Side-chain changes in a minibinder against Chironomini lysozyme

The target was lysozyme from Chironomini.

Target sequence: MAFLKFFVLTILINCVNSEFYLSNLNATCLRCLCEGLTNCDVTRGCIDEYCGPFYISRIYWADAGKIVFNEDNPNRENAFSDCARDYQCSTRIVTNHMIKYAKDCNNDQVVDCLDYAAIHLNGFINCHIDLETLSYGKDFLDRFRKCKLY

Starting minibinder: EDEDEEEELEEEYRIYERQYDHLKFRYNLLRLSLEDSTSEDREEKLKEMIEVMKQMKEVLKYMKELKEALKQ

Computed backbone of the complex, before any changes:
Amino acid sequence: MAFLKFFVLTILINCVNSEFYLSNLNATCLRCLCEGLTNCDVTRGCIDEYCGPFYISRIYWADAGKIVFNEDNPNRENAFSDCARDYQCSTRIVTNHMIKYAKDCNNDQVVDCLDYAAIHLNGFINCHIDLETLSYGKDFLDRFRKCKLY
Amino acid sequence: EDEDEEEELEEEYRIYERQYDHLKFRYNLLRLSLEDSTSEDREEKLKEMIEVMKQMKEVLKYMKELKEALKQ
């Protein structure tokens, strides 16, 4: 009986390893993602309601859990844009989005930084669409591939 | 029963709202690339923008129908 309980606990611990899908969403991957999107330009502000180095919308932000600066209020009018325009704060928005939507977009049995890029650029429903086939995807990949993921 | 149906309509609206936002995101990336570029890829980008606009119009039309259904 004791051995069976031990095996059940071990199985439950391994089932909590959903973080495995996010092990490749590290600081380097996040940097390369914003390099491909905007050259990580933290000075552009908001263009057409898309803010910061990751080009985050209010809808994306709300869906990701309305992440804000410490002691800020998500109901404050500029709470979204302040966080999205700040590199550190915006990586929290992107990370929470990926926690919600990460999957193996190209069916190669690995969730990696290219999968996160596809989710961000194409959305999780259409993340299987090869970025090479899209003109904005080609532009992104040109900068993204020059970024050192290691 | 009526609460379950309203909740399902609200969730469906949110799904399409995120899809619309994503299409607008793609449109804006293409437009910004086009404004800064004199590249030979200009025609391809314009074709993509037209297709994205078509999809945006279809999604927006359905979102308006969902919003009307939510008003009763």

All structures and binding changes described here came from computer prediction, and none was measured in the laboratory.

The first trial, E17D/K24L, was predicted to bind far worse than the starting design. In the binder's first helix, the shorter Asp17 no longer reached target Ile59, while Leu24 gave up a salt bridge to target Glu49 and only grazed Tyr50. Binder Asp21 also lost its hydrogen bonds to that tyrosine. The damage could not be assigned to either change, and the starting design remained the baseline.

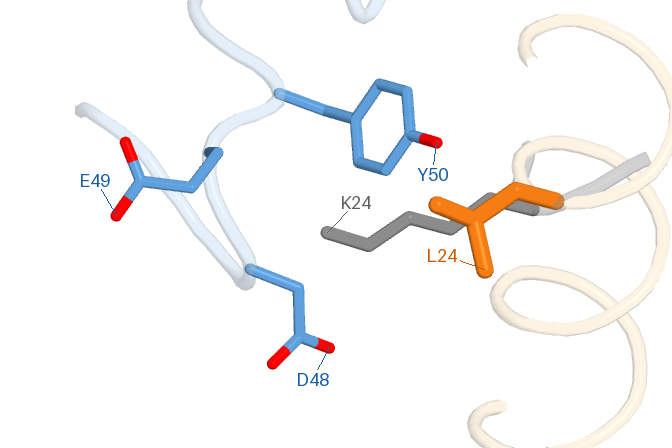
K24L beside target Asp48, Glu49 and Tyr50, with the old side chain in gray, the new one in orange and target residues in blue. These views use one predicted model apiece and draw its polar contacts as dashes; only those that persist from model to model count as bonds in the text.

With F25I/L30K, computed binding fell sharply, and the binder could not be placed with confidence. Its Phe25 had rested against target Tyr50, Tyr55 and Leu121, and its Leu30 against Tyr136. Removing a central aromatic ring or putting a charge into a nonpolar contact could each have disrupted this packing.

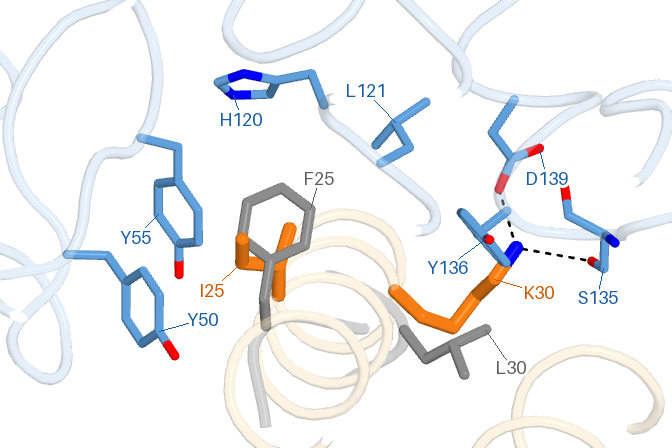
F25I/L30K with target Tyr50, Tyr55, Leu121 and Tyr136.

L32F/E44F ranked worse. Binder Phe32 met the same target residues as the leucine had, Ile47 and Tyr55, so its extra bulk found no new partner. In the second helix, Phe44 made no lasting contact, whereas the glutamate had touched target Ser135 and paired with Lys138. Neither change was kept.

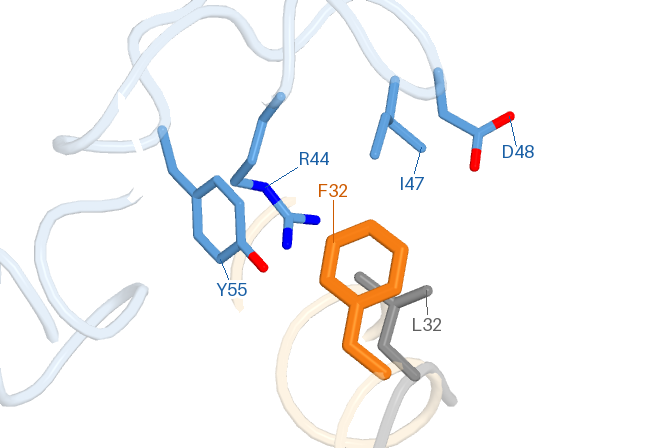
L32F near target Ile47, Asp48 and Tyr55.

R18M was predicted to be neutral. Binder Arg18 had formed a salt bridge with target Asp63, and the methionine lay against Ile59, Asp63 and Phe124 instead. Nonpolar contact apparently made up for the lost ion pair, but without a gain the baseline retained arginine.

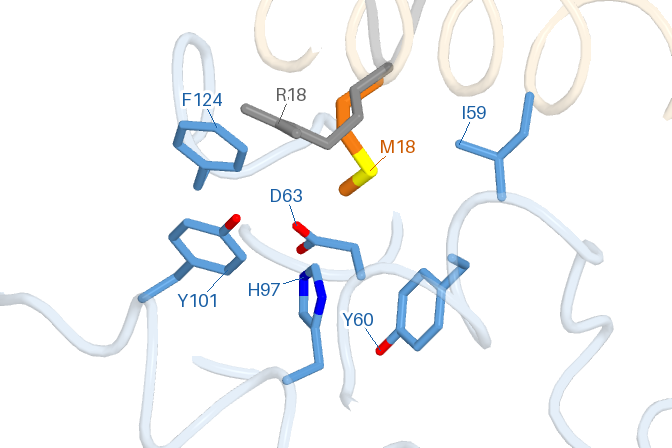
R18M among target Ile59, Asp63 and Phe124.

The trial of K24W/E48F was predicted to be severely damaging, and it yielded no reliable binding arrangement. Binder Lys24 had paired with target Glu49, while binder Glu48 had hydrogen-bonded to both the backbone and the side chain of Ser135. Two large rings thus displaced flexible, charged groups at polar sites, although their separate effects were unknown.

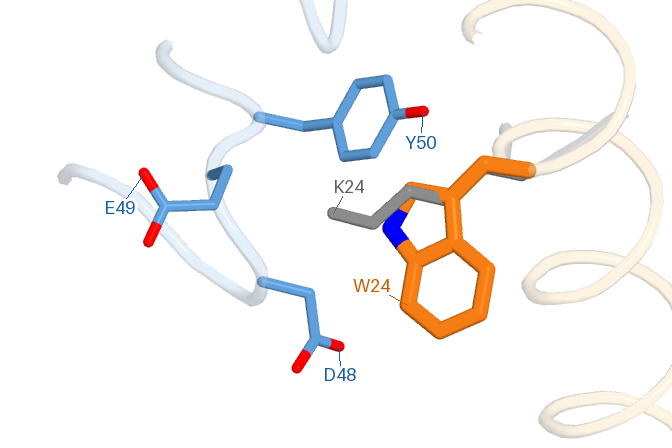
K24W next to target Asp48, Glu49 and Tyr50.

Computed binding went down with K45V. From the binder's second helix, Lys45 had lain along target Ser135 and formed a salt bridge with Asp139. The short, uncharged valine lost the bridge and scarcely reached the serine, which probably accounted for the decline.

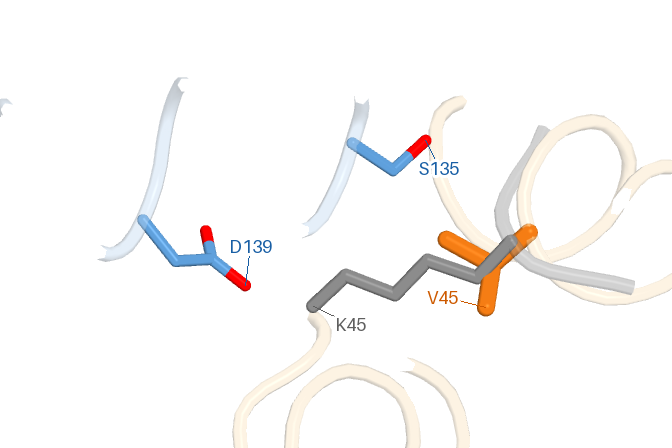
K45V with target Ser135 and Asp139.

R26Q/N28F was predicted to bind better and became the baseline. Binder Gln26 preserved the arginine's hydrogen bond and packing with target Tyr136 and added a hydrogen bond to the Leu121 backbone. Binder Asn28 had touched only target Asp48, but Phe28 also covered Ile47, Tyr50 and Tyr55, a surface well suited to a hydrophobic group. Either change could have supplied the gain. It came even though binder Glu17 left target Ile59 and binder Asp21 lost its hydrogen bonds to Tyr50 and lay near the similarly charged Glu49.

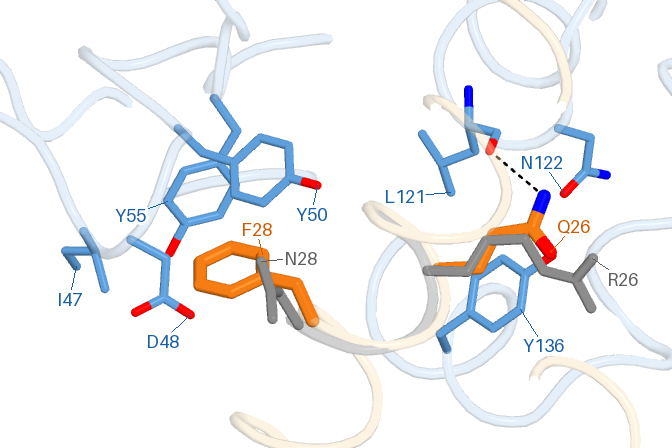
R26Q/N28F with target Ile47, Asp48, Tyr50, Tyr55, Leu121 and Tyr136.

K24R ranked level with the new baseline and was not adopted. The arginine reproduced the lysine's salt bridge to target Glu49, as expected of another long, basic side chain. An added hydrogen bond from binder His22 to the backbone of target Ile119 brought no evident benefit.

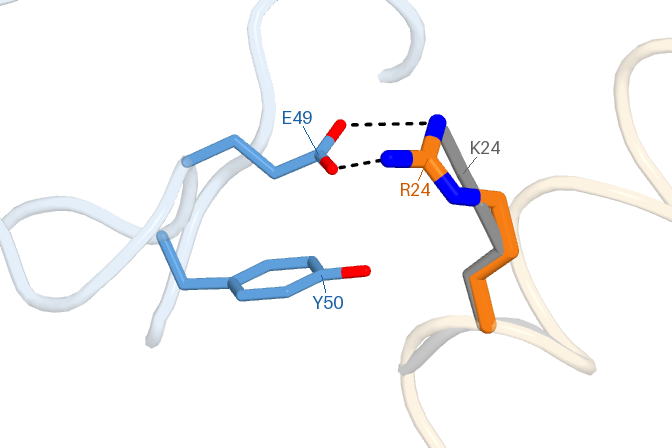
K24R beside target Glu49 and Tyr50.

K24L, this time alone, was predicted to be tolerated, and the baseline stood. The salt bridge to target Glu49 disappeared, but the backbone of binder Leu24 hydrogen-bonded to target Tyr50, and binder Asp21 no longer sat close to the negative charge of Glu49. The bridge therefore seemed dispensable here. This cast suspicion on E17D in the first trial, though the different baselines prevented a firm conclusion.

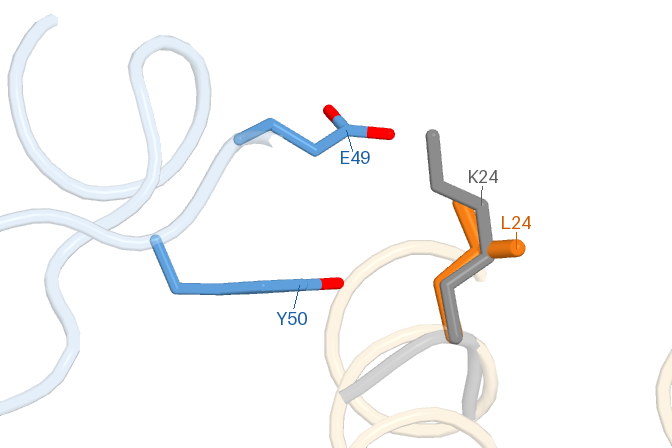
K24L beside target Glu49 and Tyr50.

Computed binding went up with F28M, which was carried forward. Binder Met28 contacted target Ile47, Asp48, Tyr50 and Tyr55, just as the ring had, so the differences lay around it. Binder Asp21 regained its hydrogen bonds to target Tyr50 and escaped the nearby charge of Glu49, and binder Glu17 returned to Ile59, although binder Leu32 lost touch with Tyr55. The slimmer, more flexible methionine may have filled the site while letting the helix settle more favorably.

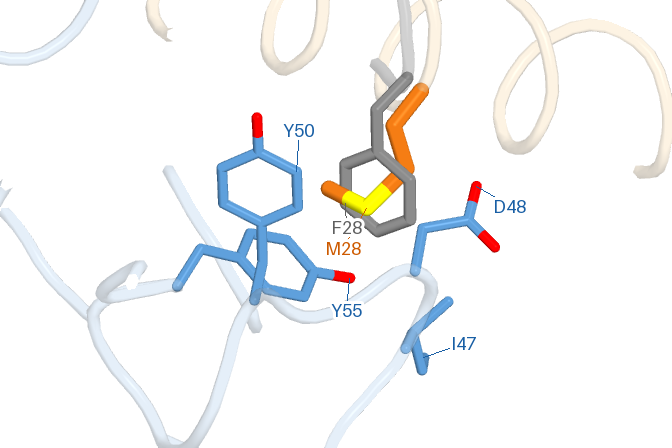
F28M against target Ile47, Asp48, Tyr50 and Tyr55.

L29V/E48T was predicted to be deleterious. Binder Leu29 had spanned target Tyr55 and Tyr136, whereas valine reached only Tyr55. Binder Thr48 hydrogen-bonded to target Ser135 and touched Tyr136, but lacked the glutamate's bond to the serine backbone. Lost reach at either position could have contributed, as could the weaker helix preference of these beta-branched residues.

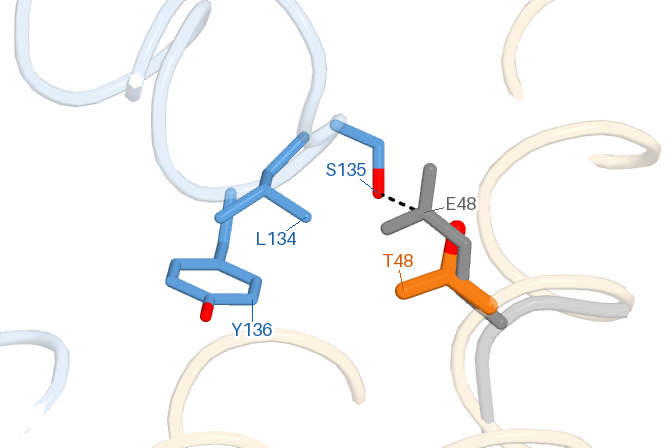
E48T near target Leu134, Ser135 and Tyr136.

Q19I/K45I left computed binding essentially unchanged and was set aside. Binder Ile19 found target Ile125, where the glutamine had made no persistent contact. Binder Ile45, like the earlier valine, lost the salt bridge to target Asp139 and only brushed Ser135, while binder Phe25 and Gln26 lost their contacts with Leu121. The new hydrophobic contact may have offset these losses, but neither change was tested alone.

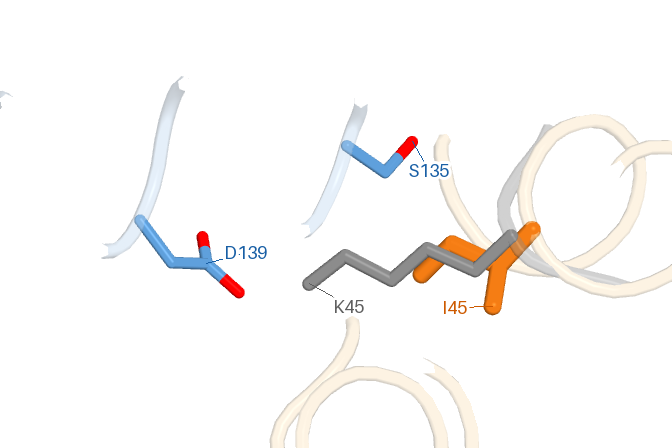
K45I with target Ser135 and Asp139.

K24R/E44K was predicted to be advantageous and gave a new baseline. Binder Lys24 had by now retained only a glancing contact with target Tyr50. Arg24 lay against that ring, hydrogen-bonded to it and to the Asp48 backbone, and formed a salt bridge with Glu49, making use of its several hydrogen-bond donors. Binder Lys44, in contrast, replaced a salt bridge to target Lys138 with an approach of like charges. The contacts pointed to arginine as the source of the gain, but K24R had been neutral beside Phe28 and was never tried alone beside Met28, so the credit remained uncertain.

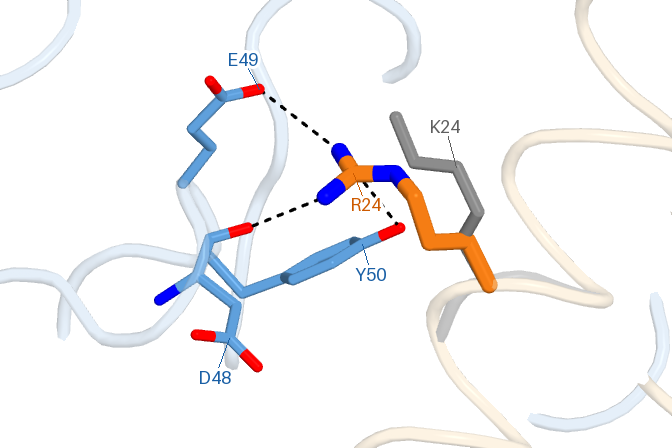
K24R with target Asp48, Glu49 and Tyr50.

The pair I15L/D21M was predicted to bind worse. Binder Leu15 made fuller contact with target Ile125 than the isoleucine had. Binder Met21 still lay against target Tyr50 and Ile59 and kept the backbone hydrogen bond to Tyr50, but could not replace the aspartate's side-chain bonds to Tyr50 and Ser57. Binder Arg24 also lost its hold on Tyr50. The weakened polar network plausibly outweighed the added packing.

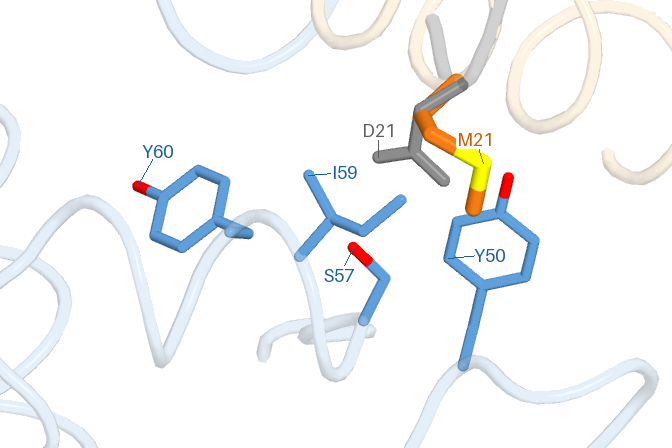
D21M among target Tyr50, Ser57 and Ile59.

D21E also lowered computed binding, leaving the baseline in place. The glutamate maintained side-chain hydrogen bonds to target Tyr50 and Ser57, but the binder's backbone bond to Tyr50 at this position vanished. Binder Glu17 parted from target Ile59, and Met28 from Ile47. One extra methylene group may have nudged the helix out of position, suggesting that length mattered here as well as charge.

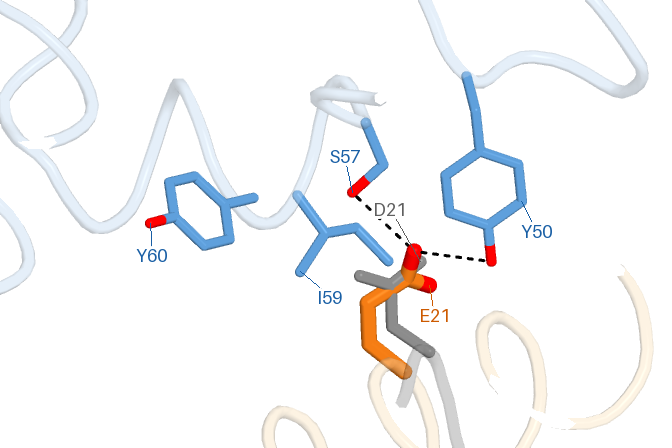
D21E among target Tyr50, Ser57 and Ile59.

M28Q/L29V ranked far worse. Although similar in length to methionine, the polar Gln28 of the binder touched only target Asp48 and abandoned Ile47, Tyr50 and Tyr55. Binder Val29 this time kept contact with both target Tyr55 and Tyr136, and binder Arg18 came near the positive charge of target Lys100. Lost hydrophobic packing at position 28 seemed the likeliest cause, though both designs containing Val29 had fared poorly.

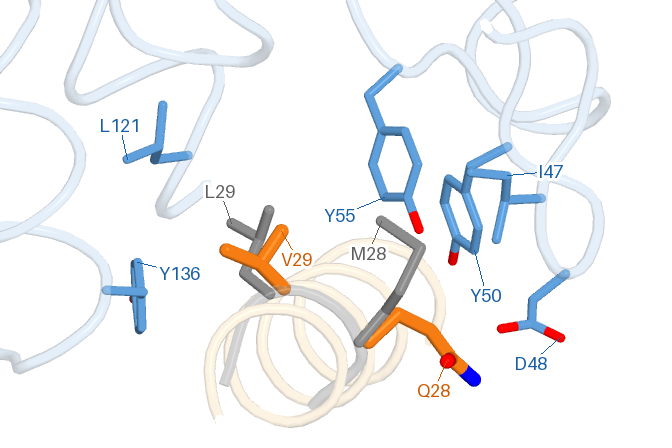
M28Q/L29V with target Ile47, Asp48, Tyr50, Tyr55 and Tyr136.

The best design overall carried K24R/R26Q/N28M/E44K relative to the start. It was predicted to bind far better than the starting design, with a confidently modelled interface.

Final minibinder: EDEDEEEELEEEYRIYERQYDHLRFQYMLLRLSLEDSTSEDREKKLKEMIEVMKQMKEVLKYMKELKEALKQ

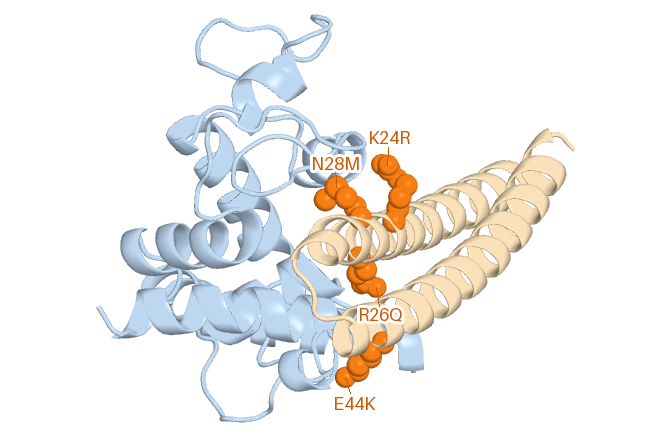
The final complex, with the target in pale blue, the binder in pale orange and the side chains that differ from the start as orange spheres.

Taken together, the predictions favored a first helix that presented hydrophobic side chains to target Ile47, Tyr50, Tyr55, Leu121 and Tyr136. Methionine at binder position 28 had the most direct support, alongside the retained Phe25, Leu29, Leu30 and Leu32, which were varied only in paired changes. Around this core, the favored binder residues were a short aspartate at 21 for target Tyr50 and Ser57, arginine at 24 for Asp48, Glu49 and Tyr50, and glutamine at 26 for Leu121 and Tyr136, the latter two having been gained with accompanying changes. In the second helix, the predictions supported keeping long, charged side chains, with Lys45 facing target Asp139 and Glu48 facing Ser135. Binder position 18 accepted arginine or methionine, and position 44 did not appear to need its salt bridge.

The predictions argued against longer residues at binder position 21 and valine at 45. With less certainty, they also disfavored shortening Glu17, introducing polar or beta-branched side chains into the hydrophobic core, and placing large aromatic rings at the polar margins of the interface.